# A nanobody interface with a bacterial thioesterase family protein

The target was a bacterial thioesterase family protein: MNRIEAIKNNPSIDVETVIELIDTLYDYHPVDFKNGEVSNAAGTNDITCKLFAFAKLNDFTQEQTLACFGHYYQDVLNTPDADDHQNIRNFMQHSWGGVSFSGTALTEK

The starting nanobody, numbered sequentially along its chain, was: EVQLVESGGGLVQAGGSLRLSCAASGSISNSFEMRWYRQAPGKQRELVASIFSNGRTNYVDSVKGRFTISRDNAENTLYLQMNSLKPEDTAVYYCWDLQTIEKDTKYWGQGTQVTVSS

This is the structural model for those sequences.
Amino acid sequence: MNRIEAIKNNPSIDVETVIELIDTLYDYHPVDFKNGEVSNAAGTNDITCKLFAFAKLNDFTQEQTLACFGHYYQDVLNTPDADDHQNIRNFMQHSWGGVSFSGTALTEK
Amino acid sequence: EVQLVESGGGLVQAGGSLRLSCAASGSISNSFEMRWYRQAPGKQRELVASIFSNGRTNYVDSVKGRFTISRDNAENTLYLQMNSLKPEDTAVYYCWDLQTIEKDTKYWGQGTQVTVSS
């Protein structure tokens, strides 16, 4: 929709705005998902699950998806040797090819 | 570890107002998201409203325009102002807090009863 395209084109969007929009447009269903070397059990990384599922449904590029993490992505860029934010770091390395879901995380309201 | 304690529930006539409070035992300044949920007898718990760390809010359609979620980080308290109450708003209301996005550090309150008589 128009709001989704606005997010795609906004490299300065904050993660809270993206999640608020996702919660407005979709019902969320926790699912397992894999991202590179990270295995995420259903319900353990809900914000990341929502964001990846939303970005995949709406054909976001790797870079558009990373921008949606806002300051968390910037923190990762500033700390290349740290081991936090493993989902962001793995998505930087493996992109969409490393992401798989065990089911449907988001359904339209 | 954060503990959440709800208060402000009670019995109110239809059309009336209540203000719910959720006092946190620790700082909520870094909470990514806080929510109010409700559960009516025989029904599943449902989201009512949420507020993010940047102040953005979201509401279920049935309460839009009637309920207002807000937070006071200095007082470590989440609020739900409920106006124009209807009998279908009768439920136990629960406070919920998500502290980080990296792992699910989620906390639940014990709930406060809201009863709206016709």

All structures and binding changes reported here were computed rather than observed experimentally.

## The three binding loops

Trial 1 introduced I101->F and D104->H into the binder's CDR3. I101 had rested on target I47 and Y72, while D104 had hydrogen-bonded to the target backbone at T44 and N45, near the like-charged D46. The predicted change in binding was a large decrease, and the starting design remained the parent sequence. The variant could not be placed reliably on the target, so its contacts offered no explanation.

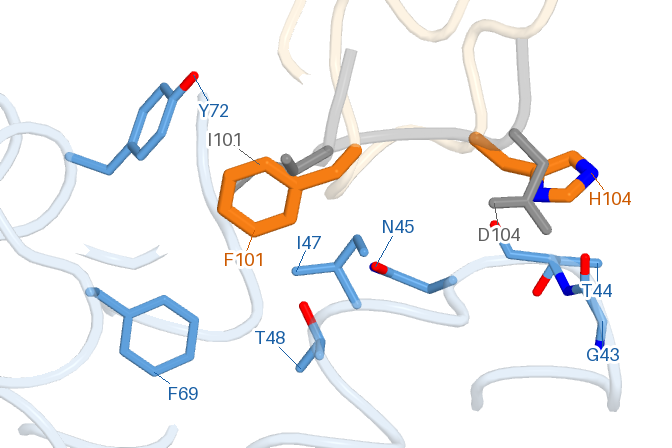
I101->F and D104->H near target T44, N45, I47 and Y72, with old side chains in gray, new ones in orange and target residues in blue. Throughout, dashed lines are the polar contacts of just the one model drawn; only those that persist from model to model count as bonds in the text.

Trial 2 combined F52->H and N54->R in CDR2. F52 had lain against target E16, I19 and E20, and N54 had touched E16 and hydrogen-bonded to D14. The variant ranked below the parent sequence in predicted binding and was dropped. Its position was uncertain, but a more polar ring may have covered target I19 less well.

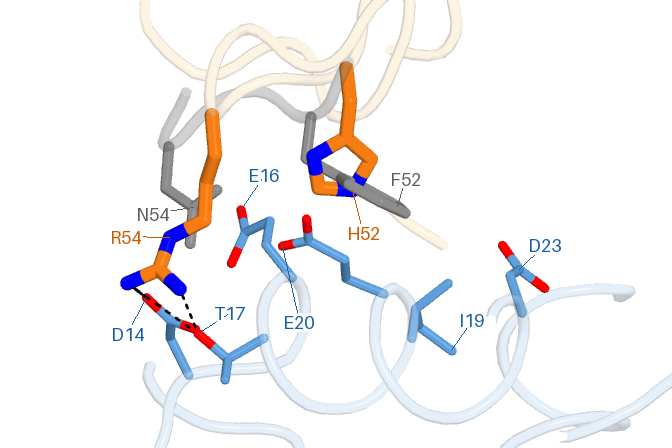
F52->H and N54->R beside target D14, E16, I19 and E20.

Trial 3 made F32->Y and R35->Y in CDR1. F32 had nestled among target V15, E16, I19 and I47, while R35 had sat near the positively charged target K50. Predicted affinity fell sharply, and neither substitution was kept. No dependable complex emerged, although burying a hydroxyl at the largely nonpolar site around binder position 32 could have been costly.

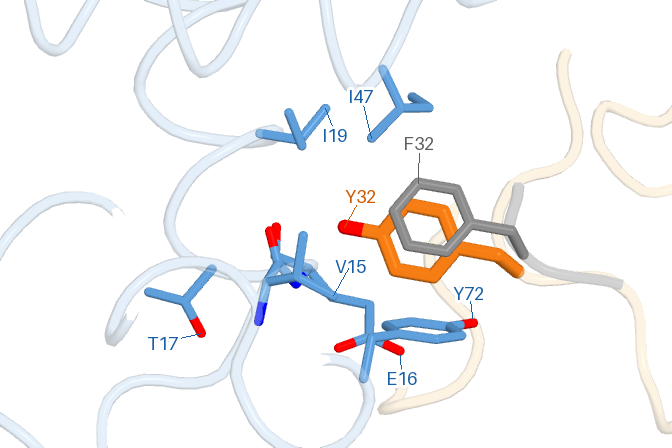
F32->Y overlaid on the parent's pose, among target V15, E16, I19 and I47.

## CDR2 and the acidic helix

Trial 4 paired S53->R with R56->I. S53 had hydrogen-bonded to target E16, and R56 had touched target T17 and formed a salt bridge with E20. The computed effect was an increase in binding, and the variant became the parent sequence. Binder R53 now lay against target E16, and binder I56 against target E20. Packing along these glutamates may have outweighed the lost polar bonds, while the loop kept a positive charge near the acidic helix.

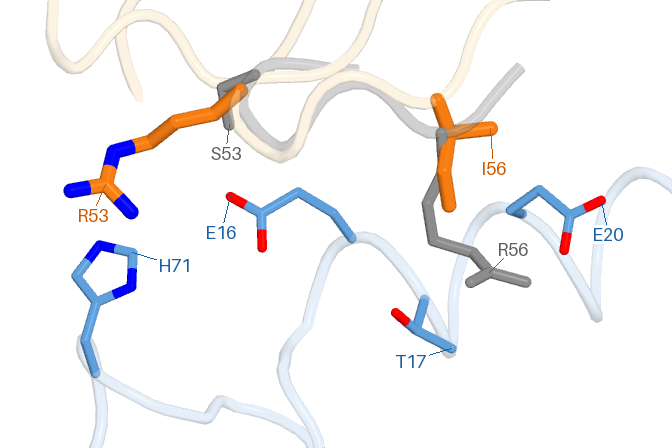
S53->R and R56->I beside target E16, T17 and E20.

Trial 5 tested F52->M and N54->L. F52 had covered target E16, I19 and E20, while N54 had touched E16 and hydrogen-bonded to D14 and T17. The variant was predicted to be a poorer binder than the parent sequence and was set aside. M52 reached target E16 and I19 but not E20, and L54 retained only E16. Binder R53 gained a salt bridge to target D14, but binder F32 and L98 lost target I19 and I47, respectively. Sparser packing and the missing hydrogen bonds probably both contributed.

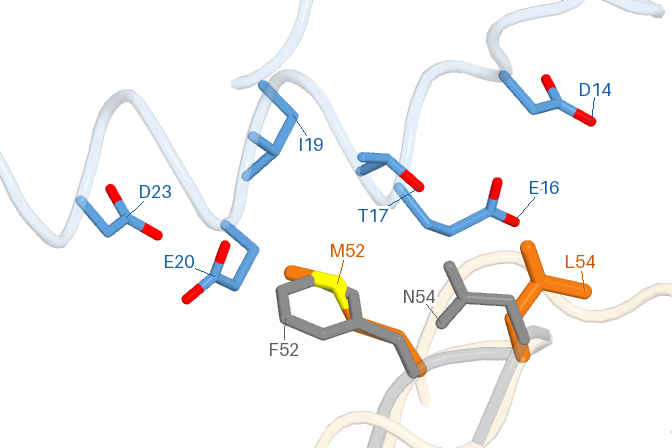
F52->M and N54->L near target D14, E16, T17, I19 and E20.

## CDR3 and target residues 43 to 47

Trial 6 introduced T100->N and D104->N. T100 had only grazed target Y72 and H85, and D104 had shared a backbone hydrogen bond with target T44. Modelled affinity went down, so the parent sequence stood. N100 found no lasting partner, whereas N104 touched target T44 and N45 and hydrogen-bonded to D46 and the G43 backbone. Elsewhere, binder I101, K103 and K106 lost contacts with target F69, N45 and G43, respectively, suggesting that the loop had shifted.

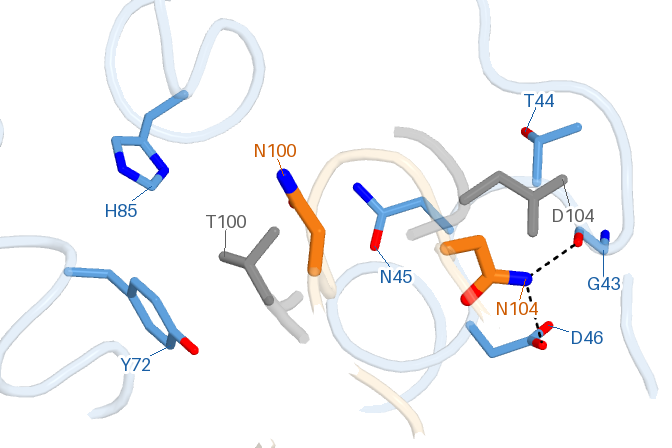
T100->N and D104->N with target G43 to D46, Y72 and H85.

Trial 7 combined L98->F with D104->N. L98 had touched target I47, and D104 had made its backbone bond to target T44. The predicted change was a large increase in binding, and both substitutions entered the parent sequence. F98 stayed on target I47, while N104 lay along target T44 to D46, hydrogen-bonding to the G43 and D46 backbones and the D46 side chain. A broader hydrophobic face and a neutral amide beside an aspartate plausibly suited this patch. Trial 6 had shared D104->N and lost the same neighbouring contacts, so the contrast pointed to a benefit from F98, a penalty from N100, or both.

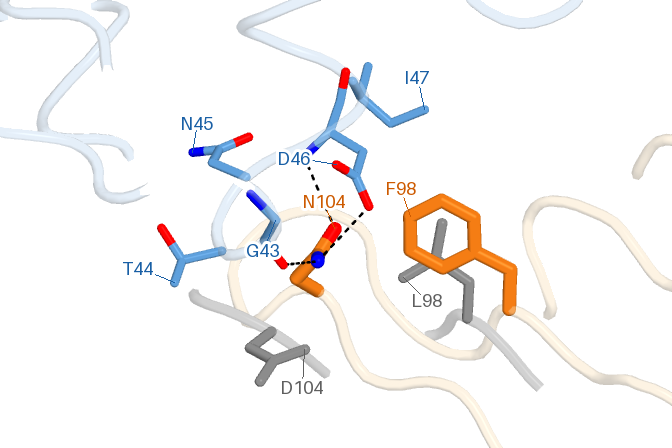
L98->F and D104->N along target G43 to I47.

## The hydrophobic contacts and their polar rim

Trial 8 made F52->Y and Q99->K. F52 had contacted target E16, I19 and E20, whereas Q99 had no persistent partner. The prediction placed this binder below the parent sequence, which was retained. Y52 touched only target E16, and K99 merely brushed target Y72. Although CDR3 gained contacts with target F69, Y72 and D84, binder K106 lost its salt bridge to target D46. That loss and the reduced packing on the helix may have accounted for the decline.

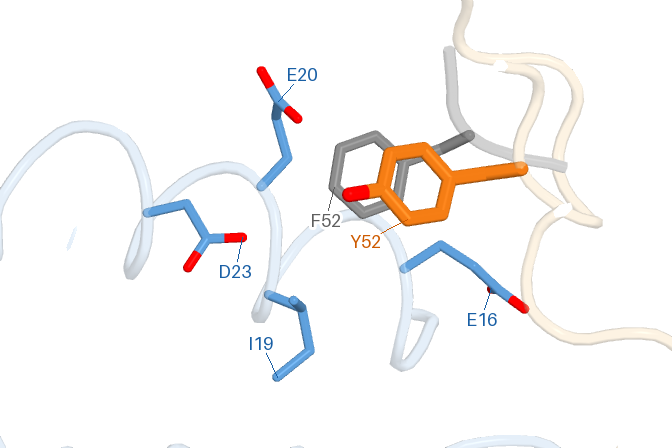
F52->Y beside target E16, I19, E20 and D23.

Trial 9 paired N54->R with I101->F. N54 had hydrogen-bonded to target D14 and T17 and touched E16, and I101 had rested on target I47 and Y72. Computed affinity dropped steeply, and the variant was discarded. R54 formed a salt bridge with target D14 and a backbone hydrogen bond with E16, and F101 additionally reached target F69. However, binder F32 lost target I19, and binder R53 lost target E16. The bulkier residues may have gained their contacts by displacing their neighbours.

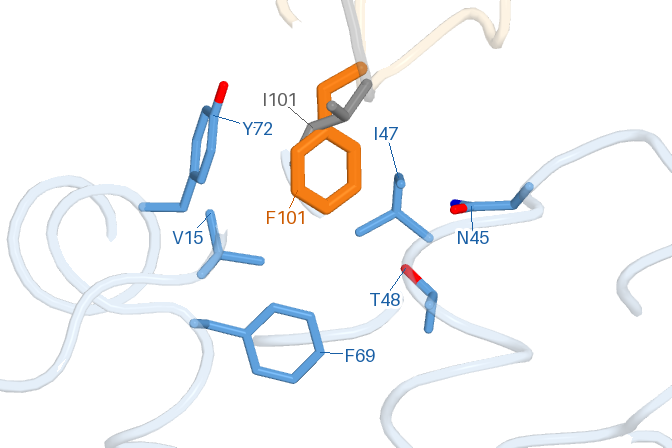
I101->F among target I47, F69 and Y72.

Trial 10 introduced F98->V and I101->V. Both original residues had touched target I47, and I101 had also met target Y72. The modelled result was a large decrease in binding, leaving the parent sequence unchanged. No reliable arrangement was found, but the valines were perhaps too short to cover this hydrophobic patch.

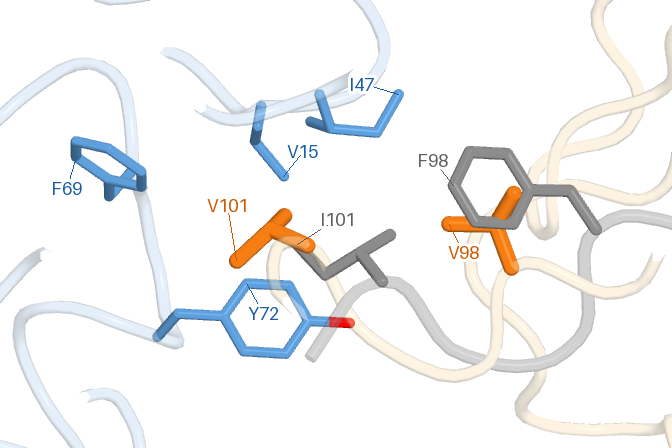
F98->V and I101->V near target V15, I47, F69 and Y72.

Trial 11 tested F32->W and R53->N. F32 had occupied the site formed by target V15, E16, I19 and I47, and R53 had leaned on E16. The variant was expected to bind far less well than the parent sequence and was not kept. Its contacts could not be assigned, although tryptophan may have been too large for the site, and a positive charge near the acidic helix had been removed.

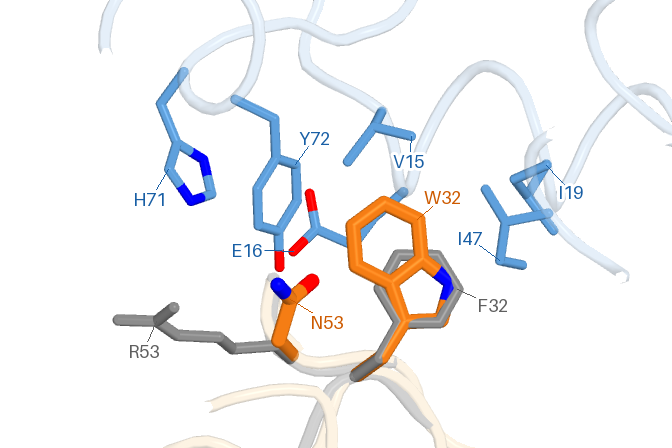
F32->W and R53->N overlaid on the parent's pose, near target V15, E16, I19 and I47.

Trial 12 combined F52->W with E102->S. F52 had lain across target E16, I19 and E20, while E102 had touched and hydrogen-bonded to target H85. Predicted affinity declined greatly, and the parent sequence was retained. Without a trustworthy structure, crowding by the indole ring and loss of the bond to target H85 remained only possible causes.

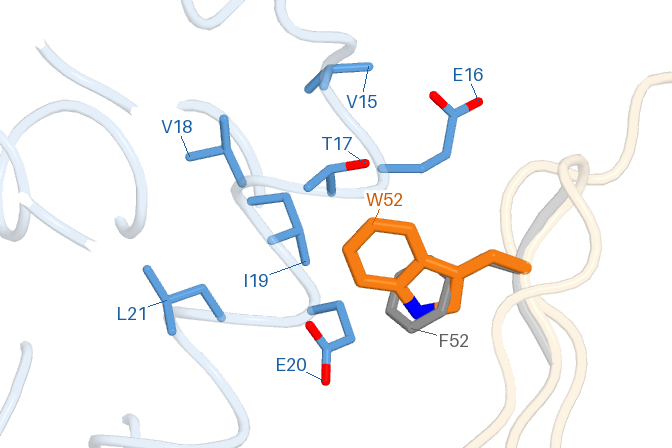
F52->W overlaid on the parent's pose, along target V15 to L21.

## The surface around target D23

Trial 13 made E33->M and R35->M. E33 had sat near the like-charged target D23, while R35 had formed a salt bridge with that aspartate, close to target K50. The computed change in binding was a large decrease, and both substitutions were rejected. The binding geometry was unresolved. Losing the salt bridge may have cost more than relieving the repulsions gained, consistent with trial 3, which had also removed R35.

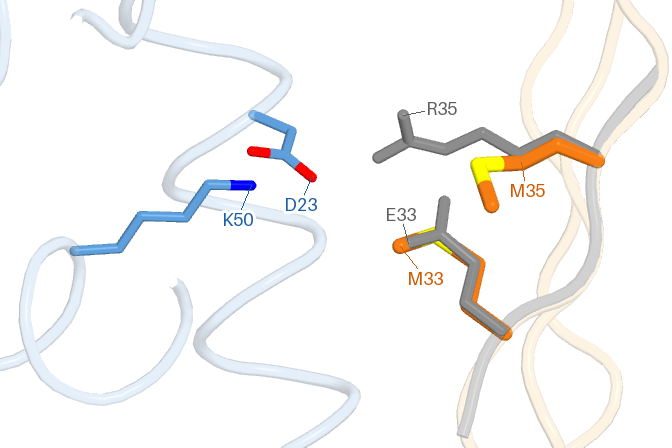
E33->M and R35->M overlaid on the parent's pose, near target D23 and K50.

Trial 14 paired F52->Y with T100->S. F52 had contacted target E16, I19 and E20, and T100 had made no sustained contact. The variant ranked above the parent sequence in predicted binding and replaced it. Y52 kept target E16 and E20, gave up I19 and hydrogen-bonded to D23, while S100 remained free of the target. Binder N58 gained packing and a hydrogen bond with target E20, although binder E102 no longer lay against target H85. The new polar bonds may have helped. In trial 8, the same tyrosine had not bonded to D23, so its value apparently depended on the accompanying substitution.

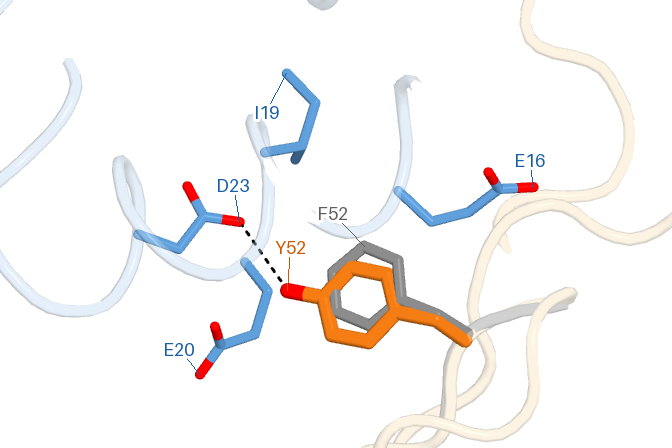
F52->Y with target E16, I19, E20 and D23.

Trial 15 introduced Y52->W and I101->V. Y52 had touched target E16 and E20 and bonded to D23, and I101 had contacted target I47 and Y72. Modelled affinity fell markedly, so the parent sequence stood. No credible placement was obtained. Each substitution had already appeared in another strongly disfavored pair, which suggested, without isolating either, excess bulk at position 52 or too little at 101.

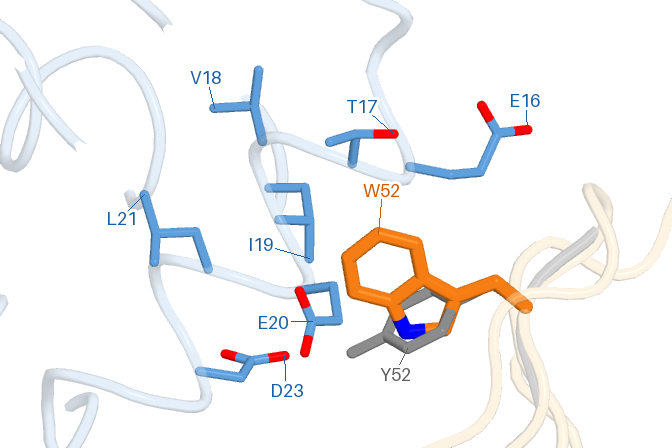
Y52->W overlaid on the parent's pose, beside target E16, I19, E20 and D23.

Trial 16 tested E33->Q and Y52->R. E33 had lain near target D23, to which Y52 had hydrogen-bonded while touching target E16 and E20. A large decrease in binding was predicted, and the variant was dropped. Its contacts could not be established. Both substitutions might have suited an acidic surface electrostatically, so the shape of the lost ring perhaps mattered more than charge.

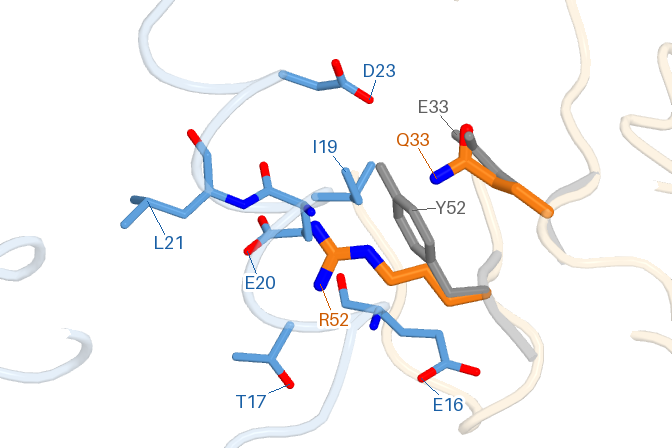
E33->Q and Y52->R overlaid on the parent's pose, near target E16, E20 and D23.

## The whole interface

The best design came from trial 14 and carried F52->Y, S53->R, R56->I, L98->F, T100->S and D104->N. Its interface was modelled with confidence, and it was predicted to bind far better than the starting nanobody.

Its sequence was: EVQLVESGGGLVQAGGSLRLSCAASGSISNSFEMRWYRQAPGKQRELVASIYRNGITNYVDSVKGRFTISRDNAENTLYLQMNSLKPEDTAVYYCWDFQSIEKNTKYWGQGTQVTVSS

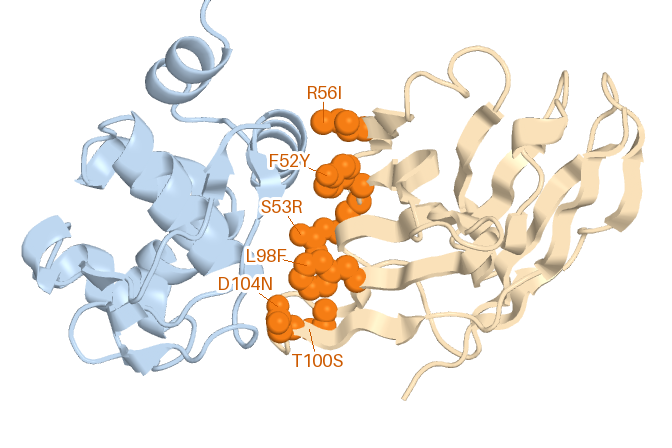
The final complex, with the target in pale blue, the binder in pale orange and side chains that differ from the start as orange spheres.

Because substitutions were always paired, preferences at single positions remained inferences. The predictions favored a closely fitted hydrophobic centre, with binder F32, F98 and I101 gathered around target I47, F32 also covering target V15 and I19, and I101 meeting target Y72. Along the acidic helix, they favored binder Y52 and R35 bonding to target D23, binder R53 pairing with target E16, and binder I56 and N58 against target E20. Small neutral amides suited the edges, where binder N54 bonded to target D14 and T17, and binder N104 joined K106 in engaging target D46.

The predictions disfavored pairs that enlarged binder residue 32, removed R35, replaced N54 with leucine or arginine, shrank residue 98 or changed the size of residue 101. At position 52, only phenylalanine and tyrosine appeared in favored designs. Overall, they rewarded side chains that fitted the surface and supplied suitable hydrogen bonds, whereas extra bulk or positive charge did not reliably help.